A binder at this site had to cover an exposed patch of greasy helical side chains while also accommodating the charged groups around its rim. The target was a phosphopantetheine-binding protein from Paenibacillus, and the binder a nanobody, numbered sequentially rather than by an antibody scheme. Every structure and outcome here was computed, and nothing was measured.

Target: MVTDPRLPSLRQAVAELLGRSDLSQTLDENESLQSLGLDSVKLINLVIMIEKQYAVMFDDSELLNENFDTLNKIMAKIDEKAGARA

Starting nanobody: QVQLVESGGGLVQAGGSLRLSCAASGRTSSTKYMGWFRQAPGKERESVAAIRLSSGLAHYADSVKGRFTISRDNSKNTVYLQMNSLKPEDTAVYYCAALLPNEYDPTRVEYYWGQGTQVTVSS

Co-folded model of the target and the binder:
Amino acid sequence: MVTDPRLPSLRQAVAELLGRSDLSQTLDENESLQSLGLDSVKLINLVIMIEKQYAVMFDDSELLNENFDTLNKIMAKIDEKAGARA
Amino acid sequence: QVQLVESGGGLVQAGGSLRLSCAASGRTSSTKYMGWFRQAPGKERESVAAIRLSSGLAHYADSVKGRFTISRDNSKNTVYLQMNSLKPEDTAVYYCAALLPNEYDPTRVEYYWGQGTQVTVSS
């Protein structure tokens, strides 16, 4: 089985932000993060980390909860920005 | 590295307004977000609002939406929190924070905190 190598780090980050250590191993990549408690301010923490770890920068228009609501969406946004900067 | 000084706290009647200021100094060029947090006695510190310094894009906790406004003046390295329609439950020490990525663990965010300013809302 091949999984995206970014998933462990992203799961850990989300688990820590939500105070749910169980999610570091179990968070489904299509689970809604808003329904798990990711609010607008916690989104900022996630954005700061993603921009640092993956060397990308998001525009203001992209900083919407809906764009970061699942791990799959987050990975897609990272790919979009990494491709645009290549 | 970043020093933060809050001001503008005080005692105010319910329904009143206060404006908090947070002046940043030191190595401010790497700071991309600043925010306001609060801590009431016996409670955990909670997020109130945050602002992206480059654009002024603001984010709010649900409990303060429509009543509080965060803004910034980059020429003064200062962030403001305009608090309107204040309620007794807004009583807390308000802290300014600068949010930066943790240098050693990219999955963590590092906070630089001010000393806090007391806001007391009487009924």
């Amino acid at each position: 089985m091949v999984t995206d190598p970014r998933l462990p780090s992203l799961r850990q980050a989300v688990a820590e932000l939500l105070g749910r250590s169980d999610l570091s191993q179990t968070l489904d990549e299509n689970e809604s993060l808003q329904s798990l408690g990711l609010d607008s301010v916690k989104l900022i923490n996630l954005v700061i980390m993603i921009e640092k770890q993956y060397a990308v920068m998001f525009d203001d228009s992209e900083l919407l909860n809906e764009n970061f609501d699942t791990l799959n969406k987050i990975m897609a946004k990272i790919d979009e920005k990494a491709g645009a900067r290549a | 590295q970043v020093q933060l000084v809050e001001s503008g706290g005080g005692l105010v009647q319910a329904g009143g307004s206060l404006r908090l200021s947070c002046a940043a100094s030191g190595r401010t060029s790497s700071t991309k977000y600043m925010g306001w947090f609060r801590q009431a006695p016996g409670k955990e510190r909670e997020s109130v609002a945050a602002i992206r310094l480059s654009s002024g894009l603001a984010h709010y906790a649900d409990s303060v939406k429509g009543r509080f406004t965060i803004s910034r003046d980059n020429s003064k390295n200062t962030v403001y929190l305009q608090m309107n329609s204040l309620k007794p439950e807004d009583t807390a020490v308000y802290y300014c924070a600068a949010l930066l990525p943790n240098e050693y663990d990219p999955t963590r965010v590092e906070y630089y905190w001010g000393q806090g300013t007391q806001v007391t809302v009487s009924s």

Each variant was compared with its parent, the best design up to then. Swaps always came in pairs, so neither could be credited alone.

The first variant combined Y33L in CDR1 with L99N in CDR3. The binder's Tyr33 had packed on the target's Ile44 and Ile48, and its Leu99 on Ile48. Set against the parent, this was predicted to be a far weaker binder. No reliable pose emerged, plausibly because losing a ring and adding an amide left the isoleucines poorly covered.

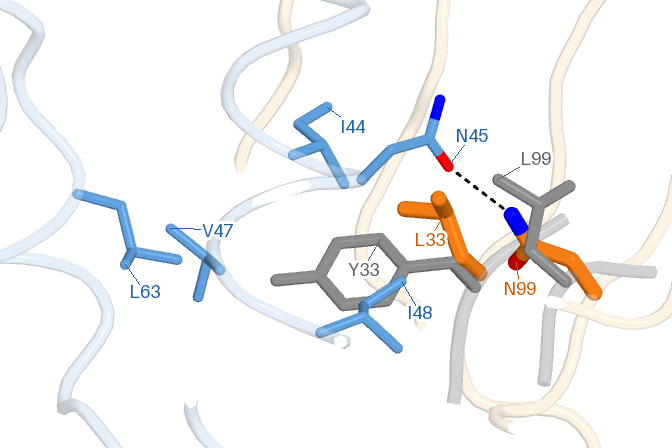
Y33L and L99N near target Ile44 and Ile48, with old side chains gray, new ones orange and target residues blue. In every panel, a dashed line is a polar contact in that particular model; the text follows the consensus of the predictions, so the two can differ.

Next came H59F in CDR2 and R108S in CDR3. His59 had hydrogen-bonded to the target's Ser40 and packed on Ser40 and Ile44, while Arg108 formed a salt bridge with its Glu16. The pair was predicted to strengthen binding and became the parent. Phe59 added packing on Val41 and Leu63, and Ser108 only grazed Met49. Wider nonpolar contact apparently outweighed the lost polar bonds.

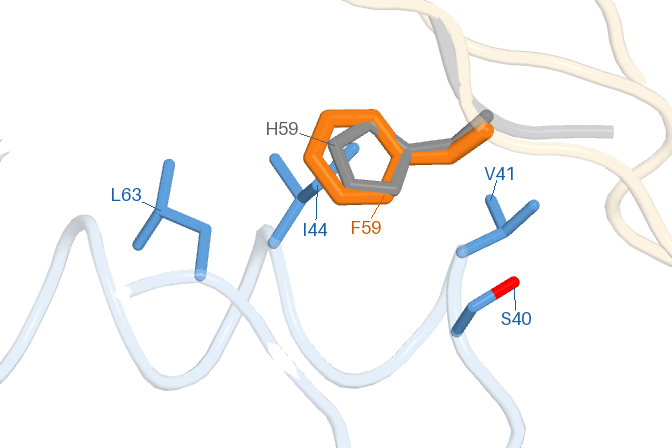
H59F with target Ser40, Val41, Ile44 and Leu63.

L57I and L99F changed a CDR2 leucine lying on the target's Asp60 and Leu63, and the CDR3 leucine on its Ile48. This binder came out as a weaker predicted hit than the parent. Phe99 reached Asn45 as well as Ile48, but Ile57 lost Leu63. Branching closer to the backbone may have cost position 57 useful reach.

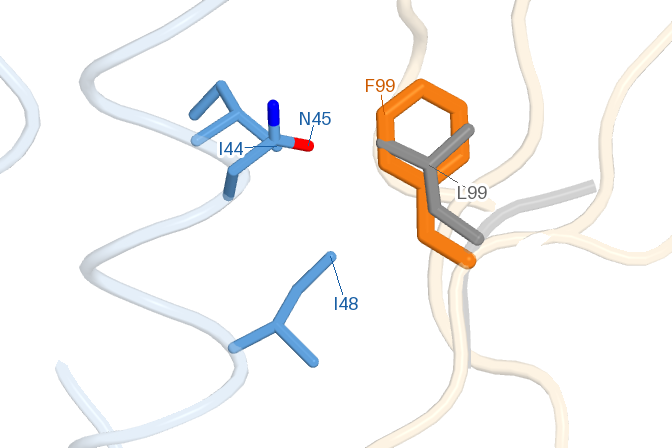
L99F with target Ile44, Asn45 and Ile48.

P101E and P106R replaced CDR3 prolines, the first resting on the target's Ile48 and Lys52, the second on its Gln53. Of parent and variant, the better predicted binder was the parent. Glu101 found no stable contact, Arg106 brushed Lys52 and Ala55, and the binder's Val109 and Tyr111 lost their contacts too. The prolines had probably helped shape the loop.

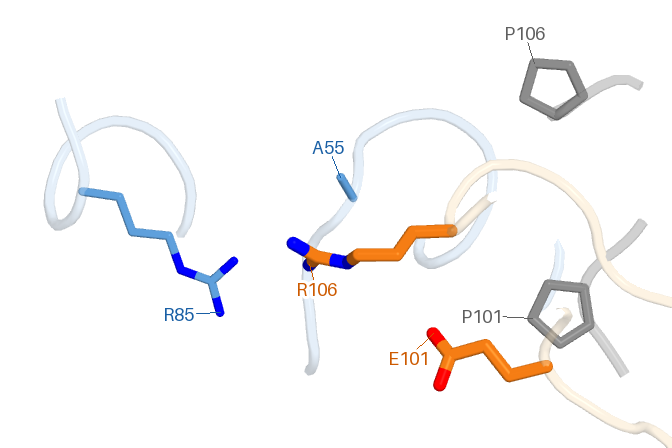
P101E and P106R with target Ala55 and Arg85, the old binder overlaid on the new pose.

S55G and L57F both fell in CDR2, where Ser55 hydrogen-bonded to the target's Asp60 and Leu57 packed on its Asp60 and Leu63. The variant was modelled as a much weaker binder. Phe57 kept the same partners, whereas Gly55 hardly reached Asp60. Having no side chain beside that acid, or a floppier loop, could have been responsible.

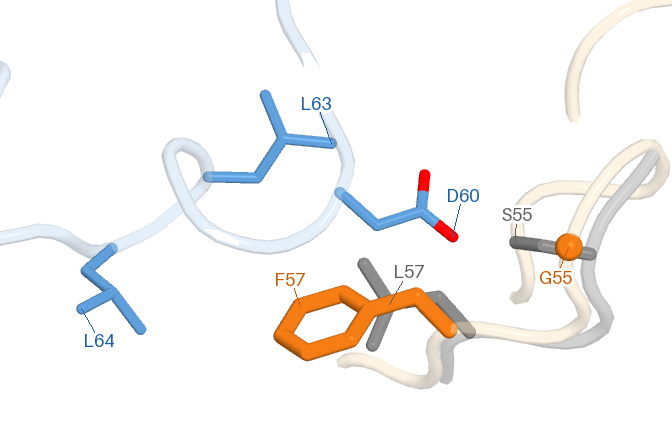
S55G and L57F with target Asp60, Leu63 and Leu64.

Y33H was paired with L57I, changing the tyrosine on the target's Ile44 and Ile48 and the leucine on its Asp60 and Leu63. The swaps were expected to weaken binding greatly. His33 still touched both isoleucines, and Ile57 again lost Leu63. A smaller, more polar ring was presumably a poorer cover for the patch.

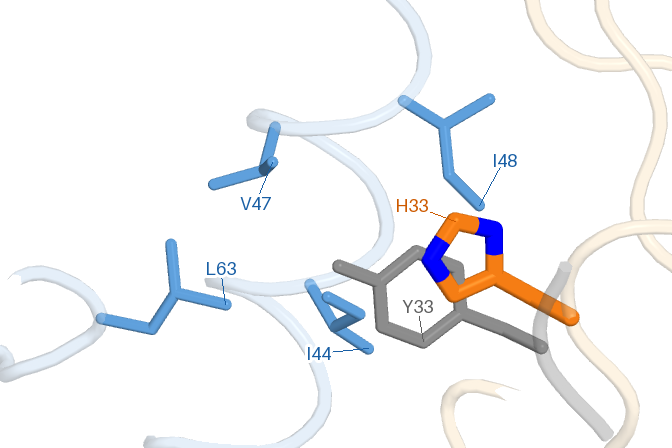
Y33H with target Ile44, Val47, Ile48 and Leu63.

A50M and W at position 111, written Y111W, came next. Ala50 in CDR2 had scarcely reached the target's Val41 and Ile44, and Tyr111 in CDR3 hydrogen-bonded to its Asn45. This binder was a stronger predicted hit and was carried forward. Met50 packed on Val41 and Ile44, and Trp111 on Ile48, suggesting fuller coverage of the helix.

The pose also shifted. The binder's framework gained hydrogen bonds from Ser47 to the target's Asn45, from Tyr60 to Val41 through both backbones, and from Asp62 to Asp39 through backbone. In exchange, the binder's Arg52 lost its salt bridge to Glu51, and Leu57 and Phe59 left Leu63.

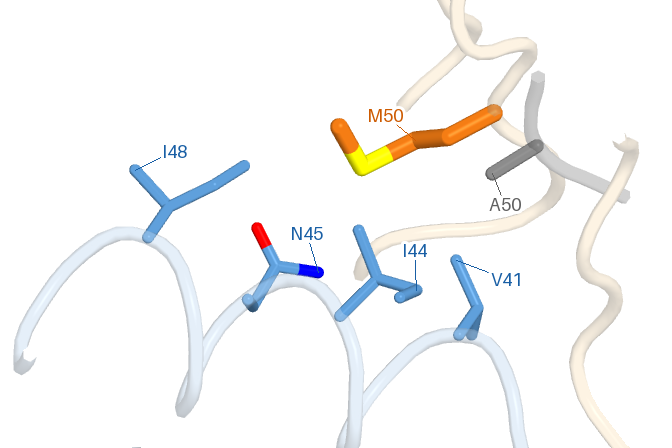
A50M with target Val41, Ile44, Asn45 and Ile48.

K32M and S55N altered a CDR1 lysine that skimmed the target's Met57 and the serine bonded to its Asp60. Between the two designs, the prediction favored the parent. Met32 still skimmed Met57 and Asn55 still bonded to Asp60, so the contacts did not explain the drop.

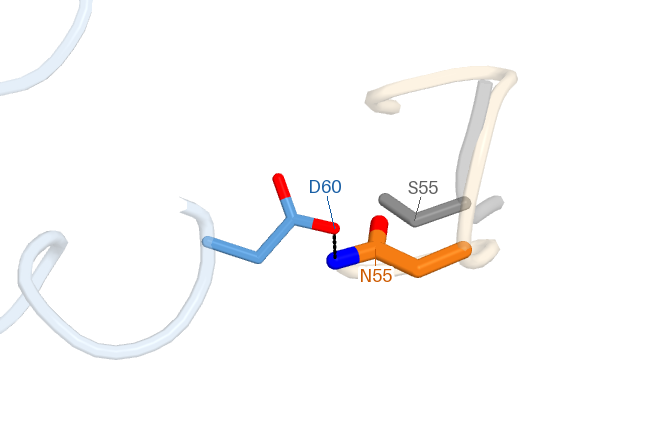
S55N with target Asp60.

R52L and F59I followed, both in CDR2. Arg52 had formed a salt bridge with the target's Asp60, bonded to its Phe58 backbone and packed on Leu63, while Phe59 lay on Ser40, Val41 and Ile44. The variant was predicted to bind far more weakly. Leu52 merely packed on Asp60. Ile59 kept its partners, but the binder's Tyr60 lost its backbone hydrogen bonds to Ser40 and Val41. Polar anchoring had apparently suffered at both ends of CDR2.

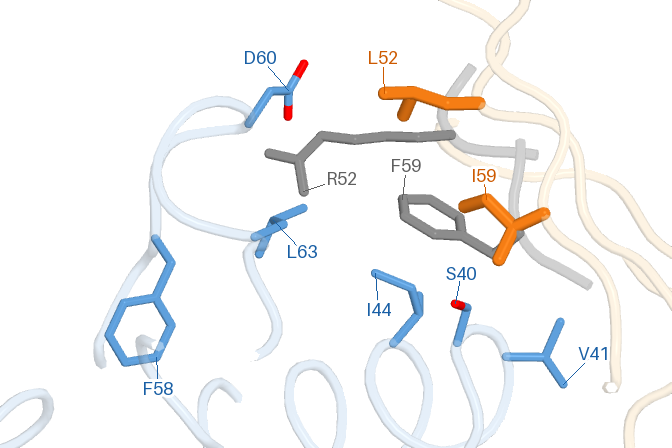
R52L and F59I with target Ser40, Val41, Ile44, Phe58, Asp60 and Leu63.

V109L was combined with the reversion W111Y. In the parent, Val109 packed on the target's Lys52 and made a backbone hydrogen bond with it, and Trp111 lay on Ile48. The pair was computed to weaken binding. Leu109 kept only the hydrogen bond, and Tyr111 returned to Asn45, which evidently did not repay the lost packing.

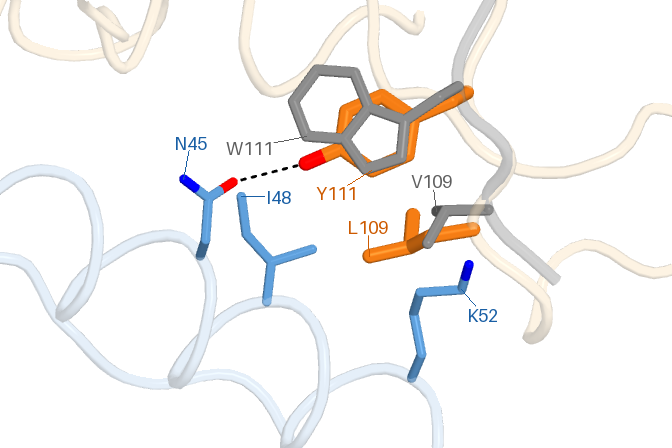
V109L and W111Y with target Asn45, Ile48 and Lys52.

Y33V and L99S shrank the tyrosine on the target's Ile44 and Ile48 and the leucine on its Ile48. The result was a far weaker predicted hit. Val33 held only Ile48, which Ser99 hardly touched. The binder's Arg52 regained Glu51 but lost the Phe58 backbone, and the framework bonds to Asn45 and Val41 disappeared. Hollowing out the center seemed to unsettle its surroundings.

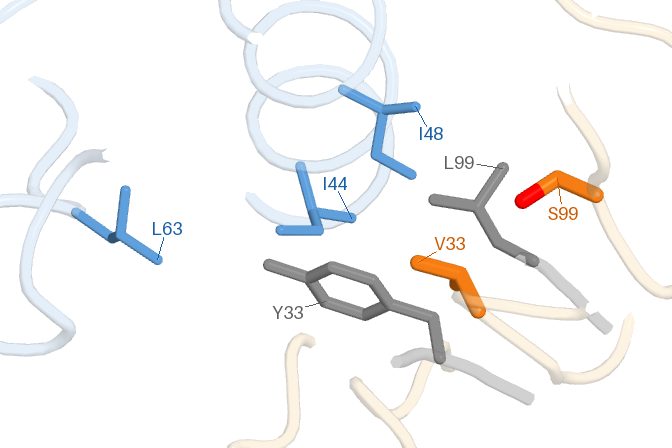
Y33V and L99S with target Ile44, Ile48 and Leu63.

F59I was tried with S108N, replacing the ring on the target's Ser40, Val41 and Ile44 and a serine that grazed its Lys52. Of the two designs, the parent was the better predicted binder by a wide margin. Ile59 kept its partners and Asn108 had none. The binder's Lys32 gained packing on Met57, but Val109 lost its bond to Lys52 and Tyr60 again lost its backbone bonds. That repeat suggested the ring helped seat the neighboring framework.

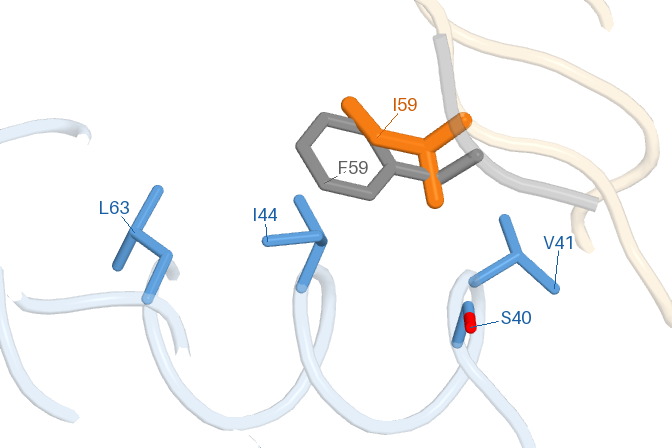
F59I with target Ser40, Val41, Ile44 and Leu63.

M50I and S55K changed the methionine on the target's Val41 and Ile44 and the serine bonded to its Asp60. The variant was modelled as a stronger binder and became the parent. Ile50 kept both partners, and Lys55 packed on Asp60. The binder's Lys32 settled on Met57, Tyr33 hydrogen-bonded to Glu51, and Arg52 recovered its Glu51 salt bridge, although Phe59 left Val41. A stiffer side chain at 50 and positive charge near the acids may both have helped.

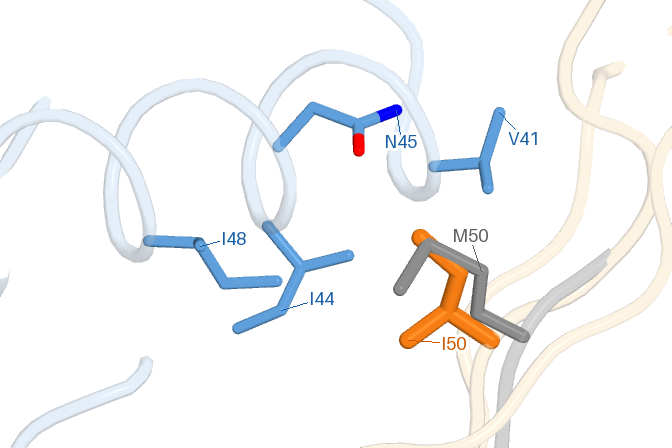
M50I with target Val41, Ile44, Asn45 and Ile48.

Y33V and I50R came next. Tyr33 now engaged the target's Ile44, Ile48 and Glu51, and Ile50 covered its Val41 and Ile44. The swaps were predicted to weaken binding severely. No dependable pose was found, as might follow from removing the ring while pushing a charge against nonpolar side chains.

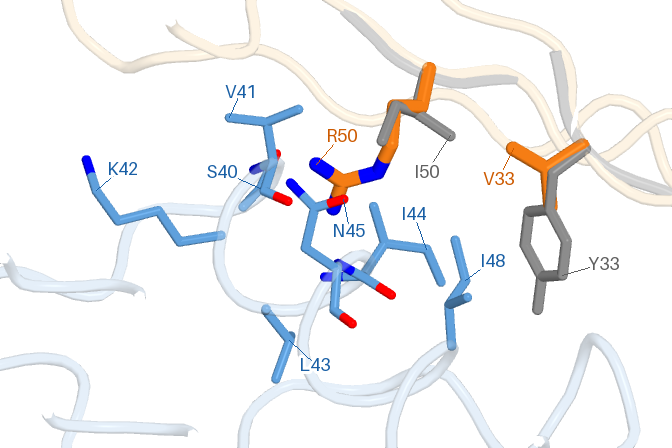
Y33V and I50R with target residues Ser40 through Asn45 and Ile48, the variant overlaid on the earlier design's pose.

K32L and F59M replaced the lysine on the target's Met57 and a phenylalanine now touching its Ser40, Ile44 and Leu63. This was a much weaker predicted hit than the parent. Leu32 kept Met57, and Met59 lost Leu63, which the binder's Leu57 picked up. Such modest changes hardly explained the size of the fall, though a flexible chain may have been a poor substitute for the ring.

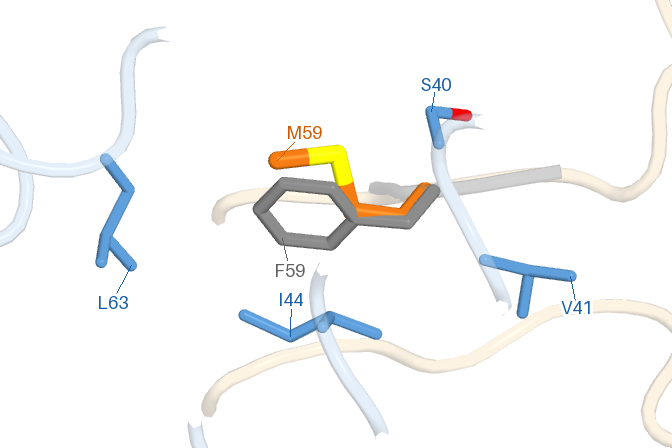
F59M with target Ser40, Val41, Ile44 and Leu63.

L99W and V109A altered the leucine on the target's Ile48 and the valine that packed on and bonded to its Lys52. Here the better predicted binder was the variant, which became the parent. Trp99 spanned Ile48 and Lys52, while Ala109 kept the backbone hydrogen bond. The indole seemed to take over packing against the lysine, perhaps using room the valine had vacated.

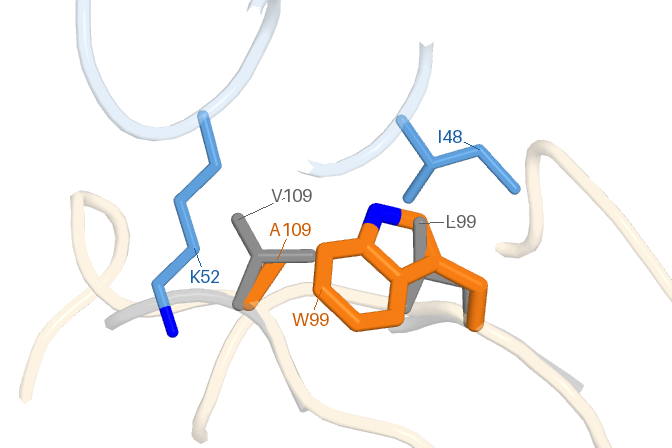
L99W and V109A with target Ile48 and Lys52.

R52K and W111R changed the arginine engaging the target's Glu51, Asp60, Phe58 backbone and Leu63, and the tryptophan on its Ile48. The variant was predicted to be a roughly equivalent binder, so the parent stayed. Lys52 of the binder kept the Asp60 salt bridge and the Phe58 bond, and Arg111 only brushed Asn45. The binder's Lys55 left Asp60, and Trp99 left the target's Lys52. These losses were tolerated, possibly because the main charge pairing survived.

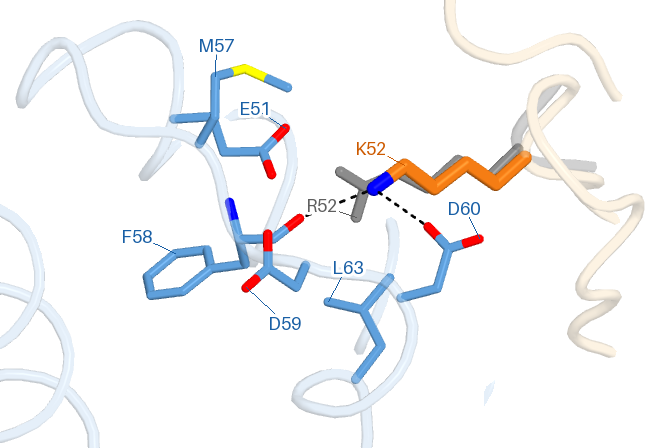
R52K with target Glu51, Phe58, Asp60 and Leu63.

S54D and S108G replaced a CDR2 serine hydrogen-bonded to the target's Asp60 and the serine grazing its Lys52. Binding was expected to remain about the same, and the parent was kept. Asp54 made no stable contact, the binder's Lys55 left Asp60, and Gly108 still grazed Lys52. These edge contacts apparently contributed little.

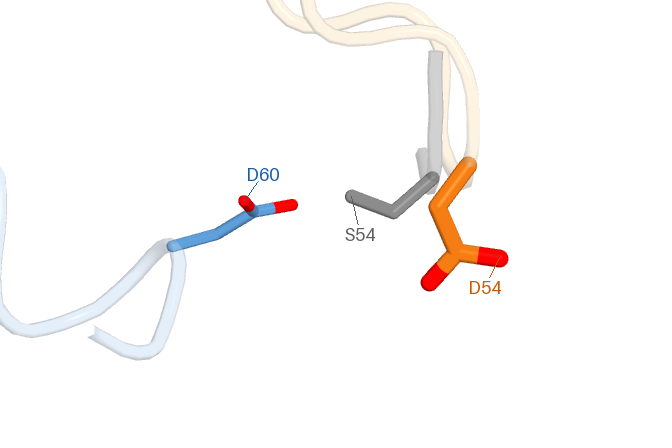
S54D with target Asp60.

Y33W and L57V changed the tyrosine on the target's Ile44, Ile48 and Glu51 and the leucine on its Asp60. This binder was a weaker predicted hit. Trp33 reproduced the tyrosine's contacts, whereas Val57 scarcely reached Asp60. Lost reach at 57 was the visible cost, though the larger ring could also have fitted less well.

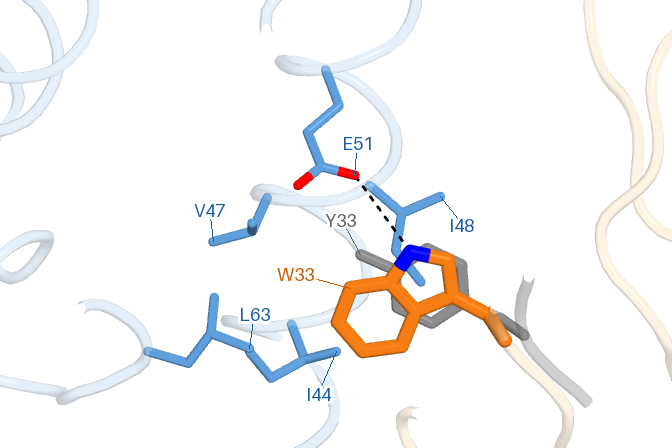
Y33W with target Ile44, Val47, Ile48, Glu51 and Leu63.

The best design overall therefore carried A50I, S55K, H59F, L99W, R108S, V109A and Y111W. It had a confidently modelled interface and was predicted to bind far better than the start.

Final nanobody: QVQLVESGGGLVQAGGSLRLSCAASGRTSSTKYMGWFRQAPGKERESVAIIRLSKGLAFYADSVKGRFTISRDNSKNTVYLQMNSLKPEDTAVYYCAAWLPNEYDPTSAEWYWGQGTQVTVSS

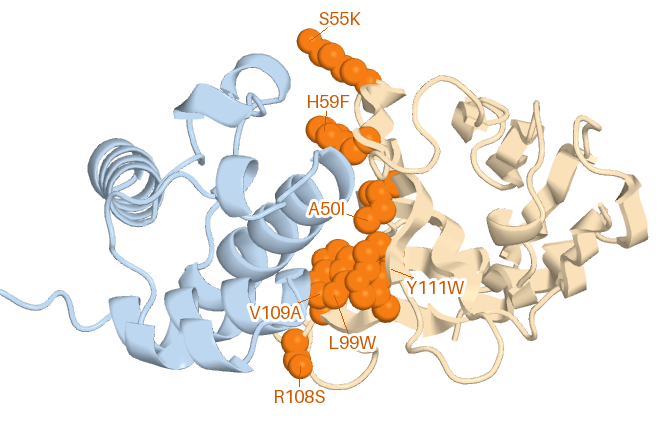
The final complex, with the target pale blue, the binder pale orange and side chains differing from the start as orange spheres.

The predictions favored broad nonpolar cover of the target's Val41, Ile44 and Ile48. On the binder, that meant Tyr33, whose hydroxyl also reached Glu51, a medium hydrophobe such as Ile50, the ring of Phe59, and Trp99 paired with a small residue at 109. Trp111 added cover but appeared replaceable.

Around that patch, they favored a positive side chain at binder position 52, facing the target's Asp60 and Phe58 backbone, with Leu57 and Lys55 nearby. The binder's Tyr60 backbone bonds to Ser40 and Val41 looked worth preserving, while positions 54 and 108 seemed more forgiving.

With the caveat that every swap had a partner, the predictions argued against replacing Tyr33 or Phe59, putting small polar residues at 99, burying a charge at 50, making 52 nonpolar, using beta-branched residues at 57, or exchanging the CDR3 prolines for charged residues.